Scientist: Which surface does this nanobody cover on its target, the stress-response A/B barrel domain-containing protein from Schumannella?

The target sequence is: MLRHVLIFTLKSDDPTEKAHQVAEIRAKLVGLMDVIPEIKRMDVPADSTGIPRNGDFAIDSDFDDAAGLQAYIDHPAHVEVAKFIGTLVASRAAIDFTL

The starting nanobody is: QVQLQESGGGLVQAGGSLRLSCAASGGFSNFALIAWFRQAPGKAREFAAGIYIKGGTTDYEDSVKGRFTISRDNAKNTMYLQMNSLKPEDTAVYYCAAGRPSREVYLGLEEDYDYWGKGTQVTVSS

Predicted structure:
Amino acid sequence: MLRHVLIFTLKSDDPTEKAHQVAEIRAKLVGLMDVIPEIKRMDVPADSTGIPRNGDFAIDSDFDDAAGLQAYIDHPAHVEVAKFIGTLVASRAAIDFTL
Amino acid sequence: QVQLQESGGGLVQAGGSLRLSCAASGGFSNFALIAWFRQAPGKAREFAAGIYIKGGTTDYEDSVKGRFTISRDNAKNTMYLQMNSLKPEDTAVYYCAAGRPSREVYLGLEEDYDYWGKGTQVTVSS
């Protein structure tokens, strides 16, 4: 099992706009499980605290292995969601690790 | 050492067209992303148009959709931005940018681009 974790900050500084954007990102990403069988788990939590140095949301996901993760990354449906995410975010950190 | 060289900028009347070119030393085949960003006076640099090299998928910022077309000529190691129906608000420095392969890259995320041209000025007069 390979765990794929990303943490993003959004370009927006308006809390209401950020909440809407994260909800839309979450709906699009979780919806990919319907068409990308390699996704074994997809969670998209928002930061609950408002702490200024925290990220705004995360992608917390599981795949069987690196090949499964790559198939997800390359999937046309994911590419469309990644295009959307890329318009909203200012930064990203990532870690991938085996369980 | 990768270098990106823009050309084709200049002064044009509103409603006119320009074609920008970006030549890459060594070509584009070893990148994941190639894109055009633009910076209007007094504003942050913003994504305009780009290509995921694998698969060839393109995307455009909403204000340029239908007017701008990004393309690539692999034989010439050159990427193009055809800009039609230009408006004064398209006035900016246009930058060619390229991003190296990574596990996951985002076409509109500036930090995913490792190499940048010096920029070419596009000025659209009313």

Colleague: It covers a helical stretch and the neighbouring strands. The binder's CDR2 loop meets target Asp74, Val79 and Lys83 on the helical side, while CDR3 reaches across to His4, Phe8 and Arg92 on the strands. Numbering is sequential along each chain, with no antibody scheme. All structures and binding changes here are computed, and none is confirmed by experiment.

Scientist: Call the best design so far the parent, with every swap made in that binder. Does Arg103Gly improve recognition of the target?

Colleague: Yes, predicted recognition improves, and this mutant becomes the parent. In CDR3, Arg103 lies against target Leu69 and Ile73 and forms a salt bridge with Asp96, whereas glycine only grazes Ile73. Lost contacts don't explain a gain, though a smaller, more flexible residue may let the loop settle better.

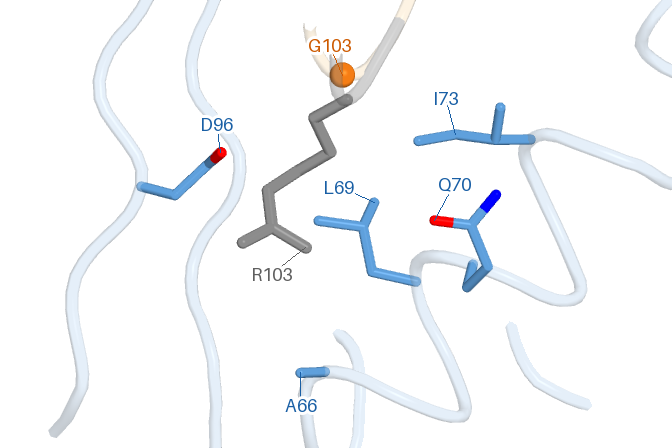
Arg103Gly near target Leu69, Ile73 and Asp96, with the old side chain gray, the new one orange and target residues blue. These views use one predicted model apiece and draw its polar contacts as dashes; a bond that most other predictions lack is treated as absent in the text.

Scientist: How does Thr58Glu with Glu104Tyr compare with the parent?

Colleague: It probably falls far short, and has no reliable pose. Binder Thr58 makes a backbone hydrogen bond to target Lys83, and Glu104 hydrogen-bonds to target His4 and His78. A bulky, neutral tyrosine may fit poorly between those histidines, but either swap could be responsible.

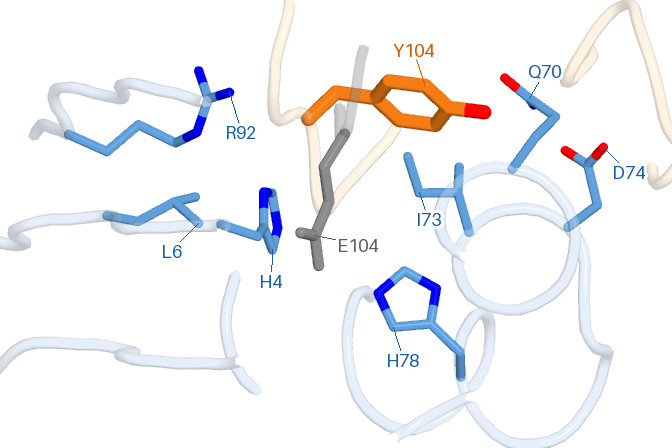
Glu104Tyr among target His4, Ile73, His78 and Arg92.

Scientist: Would Tyr52Gln with Tyr106Lys be expected to bind more weakly or more strongly?

Colleague: Much more weakly, most likely. Binder Tyr52 rests on target Val79 and Lys83, while Tyr106 occupies a largely hydrophobic pocket including target Leu6, Phe8, Ala82 and Ile85. Burying lysine's charge there could be costly, although the mutant's placement is uncertain and both rings go at once.

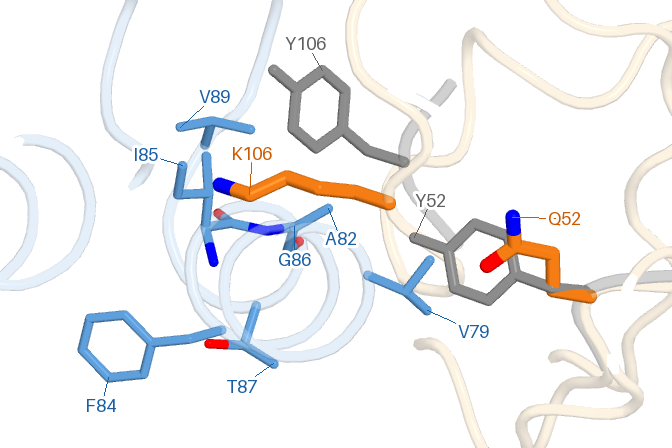
Tyr106Lys and Tyr52Gln laid onto the parent's pose, near target Val79, Ala82 and Ile85.

Scientist: Does Asp59Tyr reduce predicted affinity?

Colleague: Yes, it seems to decrease. In CDR2, Asp59 leans on target Lys83, but tyrosine lies against Val79 and Glu80 instead. Binder Phe47, Tyr60 and Leu107 pick up contacts with that lysine as Tyr52 and Thr57 lose theirs, suggesting that the ring forces a less favorable seating.

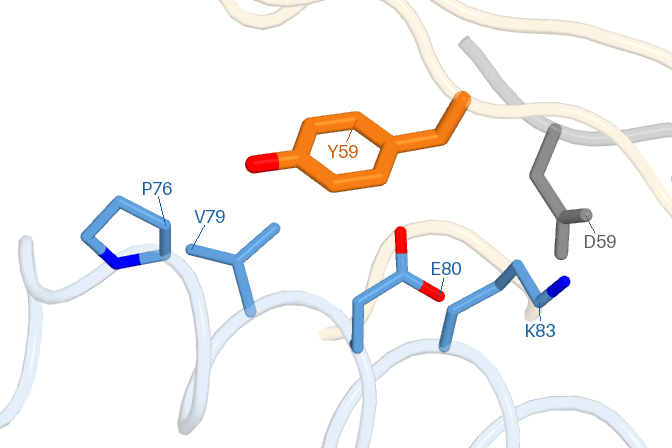
Asp59Tyr beside target Val79, Glu80 and Lys83.

Scientist: Does Phe28Ile confer better recognition?

Colleague: No, predicted recognition is about the same, so the parent stays. Neither side chain at this CDR1 position keeps any lasting contact with the target, which may be why the swap matters little.

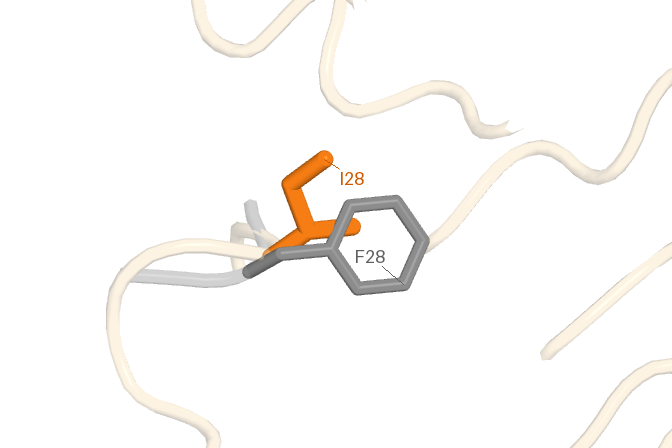
Phe28Ile, with no target residue close enough to draw.

Scientist: How do you rate Asp59Tyr combined with Asp112Tyr?

Colleague: It probably underperforms the parent by a wide margin. Tyr59 now hydrogen-bonds to target Glu80 and Lys83, but Tyr112 only brushes target Arg92, where aspartate makes a salt bridge. Binder Lys54 also loses its bridge to target Asp74. The new hydrogen bonds apparently cannot offset the disruption.

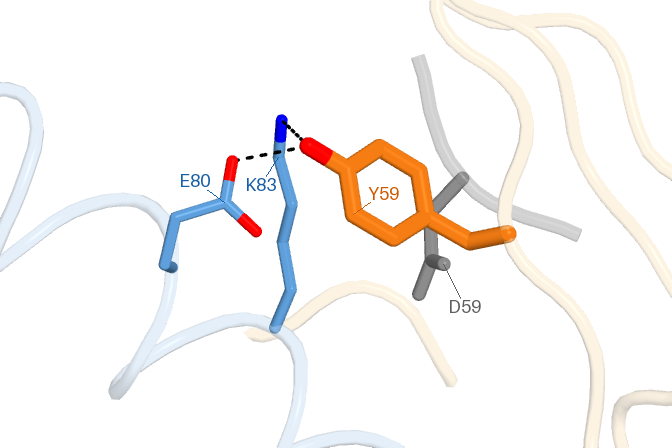
Asp59Tyr in the double mutant, with target Glu80 and Lys83.

Scientist: Is Asp59Gln with Glu104Lys predicted to be a weaker or stronger binder?

Colleague: Far weaker, most likely, with no dependable pose. The parent has acidic side chains beside target Lys83 and at the His4 and His78 pair. Both charges change here, and lysine cannot accept hydrogen bonds as glutamate does, which may contribute.

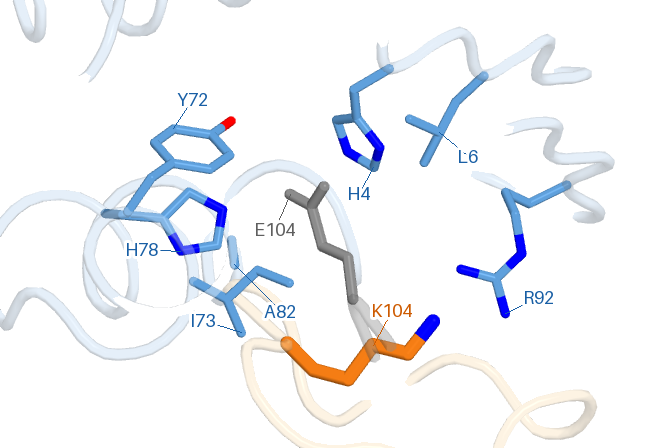
Glu104Lys overlaid on the parent's pose, near target His4, Tyr72 and His78.

Scientist: Do Lys54His and Leu109Gln together lower affinity?

Colleague: Yes, modelled affinity drops sharply, and the pose is unresolved. Binder Lys54 pairs with target Asp74, and Leu109 nestles against target Val89, Ala90 and Arg92. Mostly neutral histidine could forfeit the salt bridge, while polar glutamine may suit the nonpolar patch poorly.

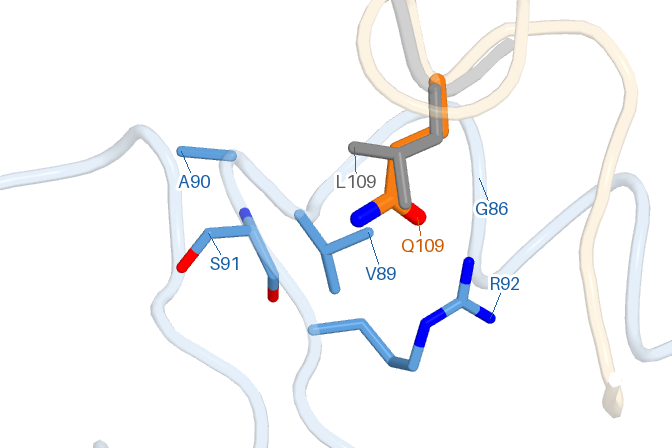
Leu109Gln placed on the parent's pose, beside target Val89, Ala90 and Arg92.

Scientist: Does Tyr52Val with Gly108Ile improve recognition?

Colleague: No, predicted recognition is much worse, and no convincing pose emerges. Valine lacks the reach of the tyrosine covering target Val79 and Lys83. Binder Gly108 just skims target Lys11 and Gly86, so isoleucine might crowd them or strain the loop.

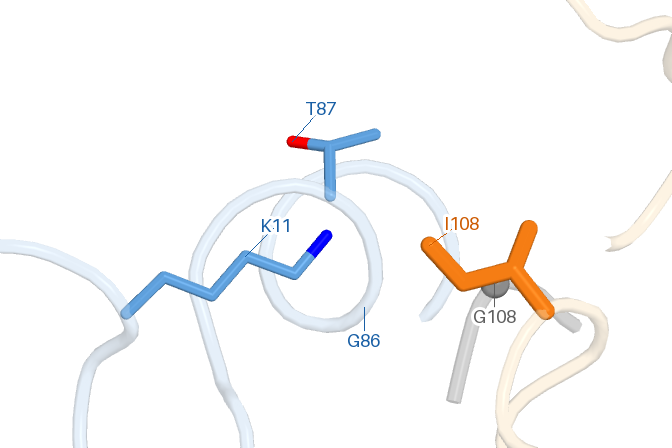
Gly108Ile near target Lys11, Gly86 and Thr87.

Scientist: How does Tyr52Gln with Lys54Gly fare against the parent?

Colleague: Probably far worse. Gln52 keeps only a faint touch on target Val79, and Gly54 has no side chain to pair with target Asp74. Binder Tyr106 also loses contact with target Gly86. CDR2 seems to give up packing and charge pairing together.

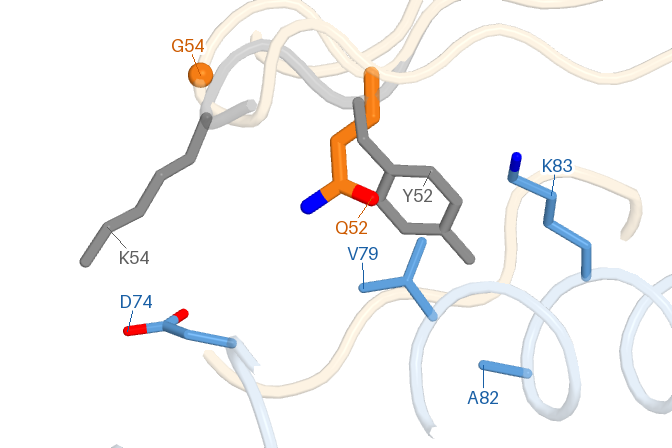
Tyr52Gln and Lys54Gly facing target Asp74, Val79 and Lys83.

Scientist: Would Tyr106Val alone weaken or strengthen predicted binding?

Colleague: Weaken it greatly, most likely. Tyrosine reaches into the pocket around target Leu6, Phe8, Ala82 and Ile85, and the valine mutant cannot be placed reliably. This single swap suggests that being hydrophobic isn't enough, and the side chain must also fill the space.

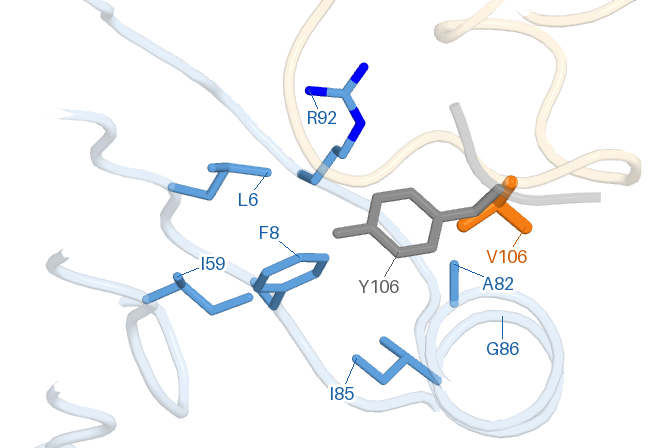
Tyr106Val among target Leu6, Phe8, Ala82 and Ile85.

Scientist: Does Tyr52Val with Glu111Ile reduce affinity?

Colleague: Yes, computed affinity falls steeply, leaving no clear pose. Binder Glu111 sits against target Ser91 and hydrogen-bonds to the backbone of Arg92. Isoleucine's side chain cannot make that bond, though losing the ring over target Val79 may matter too.

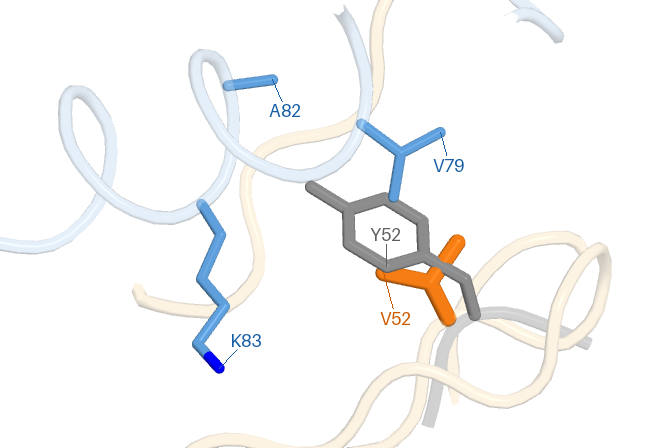
Tyr52Val beside target Val79, Ala82 and Lys83.

Scientist: Is recognition improved by Asp59His with Asp112Leu?

Colleague: No, it is predicted to worsen greatly, and the binding geometry is uncertain. The binder loses an acid beside target Lys83 and another bridging to Arg92, so it plausibly complements those positive charges less well.

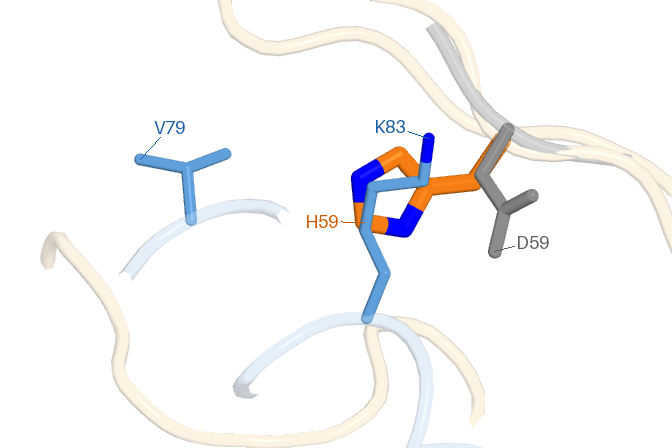
Asp59His superposed on the parent's pose, near target Val79 and Lys83.

Scientist: How does Thr57Pro with Thr58Ser compare?

Colleague: It probably underperforms the parent. Proline keeps threonine's contacts with target Val79 and Lys83, but Ser58 hardly reaches that lysine, and the backbone hydrogen bond is gone. Proline's rigidity or serine's smaller size might shift the backbone.

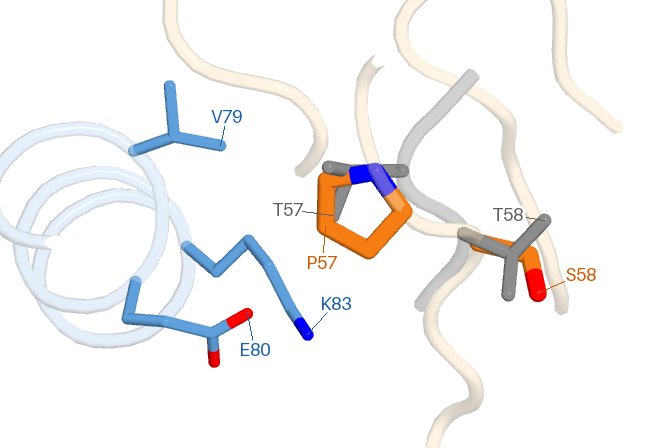
Thr57Pro and Thr58Ser alongside target Val79, Glu80 and Lys83.

Scientist: Would you expect weaker or stronger binding from Phe31Leu with Tyr106Phe?

Colleague: Stronger, most likely, and both swaps carry forward. Phe106 holds on to target Leu6, Phe8, Ala82 and Ile85 while letting go of Gly86 and Arg92, and binder Glu104 gains contact with target Tyr72. Shedding the hydroxyl may suit this greasy pocket. Position 31 in CDR1 has no stable target contact either way, but an indirect contribution remains possible.

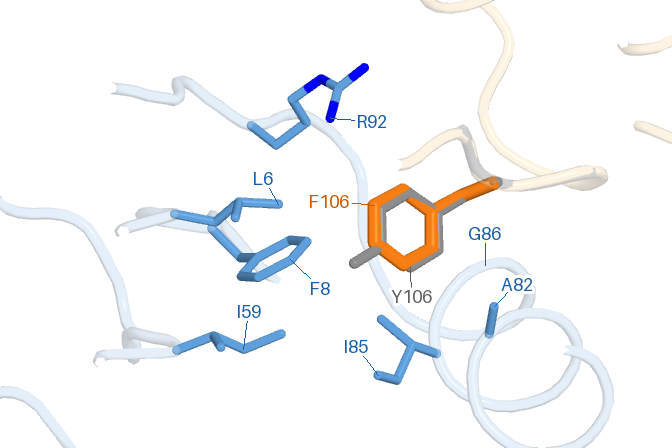
Tyr106Phe surrounded by target Leu6, Phe8, Ala82 and Ile85.

Scientist: Does Gly55Ala with Pro101Ala cost any affinity?

Colleague: No, predicted affinity rises, making this mutant the parent. Ala55 adds a methyl group and touches target Val79, where glycine has no steady contact. Neither residue at binder position 101 engages the target, though removing proline might relax CDR3. The credit can't be assigned to either swap alone.

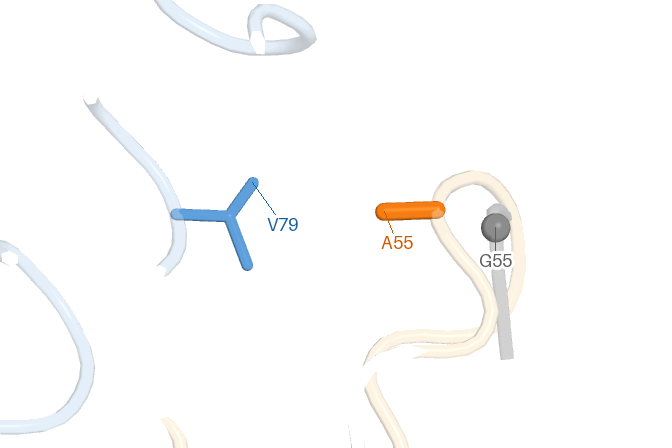
Gly55Ala next to target Val79.

Scientist: Does Tyr52Arg with Lys54Tyr give better recognition?

Colleague: No, modelled recognition is far poorer. Arg52 still touches target Val79 but leaves Lys83, and Tyr54 loses the salt bridge to target Asp74. Binder Ala55 and Thr57 come off target Val79, while Asp59 approaches target Glu80, where like charges may repel.

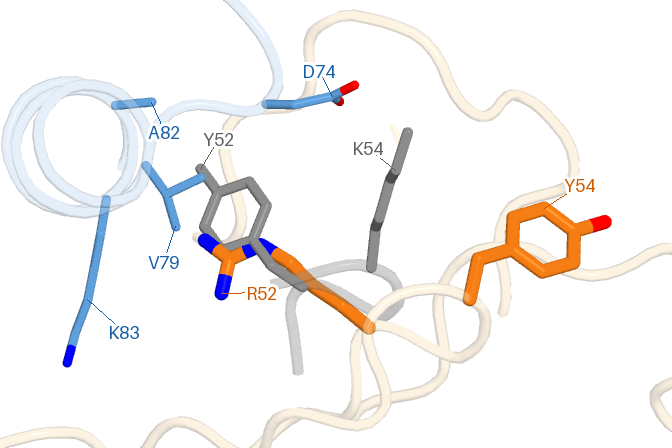
Tyr52Arg and Lys54Tyr near target Asp74, Val79 and Lys83.

Scientist: How does Glu104Asp with Phe106Glu stand against the parent?

Colleague: Probably far below it, with no trustworthy pose. Aspartate keeps the charge but may be too short for glutamate's hydrogen bonds to target His4, Tyr72 and His78. Meanwhile, binder Glu106 would bring a charge into the hydrophobic pocket. Either could explain the result.

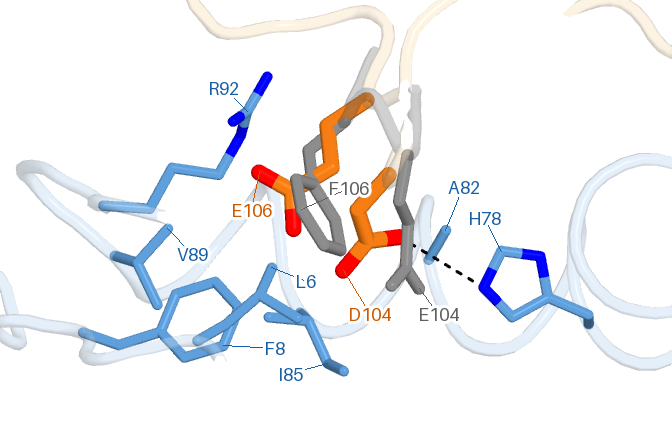
Glu104Asp and Phe106Glu with target Leu6, Phe8, His78 and Ile85.

Scientist: Which design comes out best overall?

Colleague: The one carrying Phe31Leu, Gly55Ala, Pro101Ala, Arg103Gly and Tyr106Phe. It is predicted to bind far better than the starting nanobody, with a confidently modelled interface.

Its sequence is: QVQLQESGGGLVQAGGSLRLSCAASGGFSNLALIAWFRQAPGKAREFAAGIYIKAGTTDYEDSVKGRFTISRDNAKNTMYLQMNSLKPEDTAVYYCAAGRASGEVFLGLEEDYDYWGKGTQVTVSS

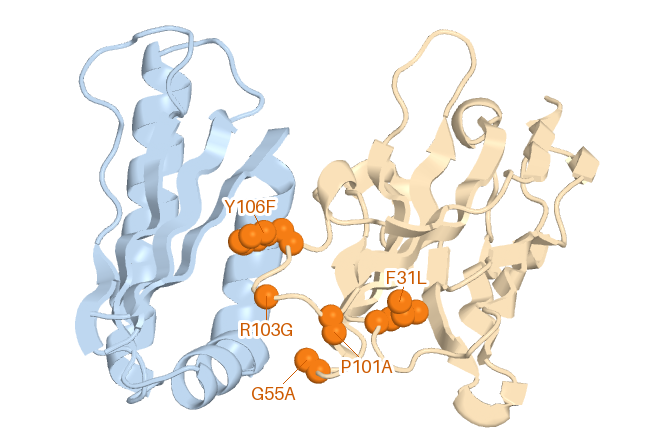
The whole final complex, with the target pale blue, the binder pale orange and side chains that differ from the start as orange spheres.

Scientist: So what does this target want from a binder?

Colleague: In CDR3, the predictions favor an aromatic ring at 106, phenylalanine in the best design, for the pocket around target Leu6 and Phe8. They favor keeping Glu104 for the target's histidines, Leu109 against target Val89 and Ala90, and Glu111 and Asp112 for the backbone and charge of target Arg92. At binder position 103, glycine beats arginine despite touching less.

In CDR2, they favor Tyr52 and the small Ala55 and Thr57 around target Val79, Lys54 opposite target Asp74, and Thr58 and Asp59 beside target Lys83. They argue against shrinking or charging binder position 106, putting tyrosine at 59, or removing the charged partners of target Asp74, Arg92 and the histidines. Many of these preferences rest on paired swaps, so the overall pattern is firmer than any one residue's share.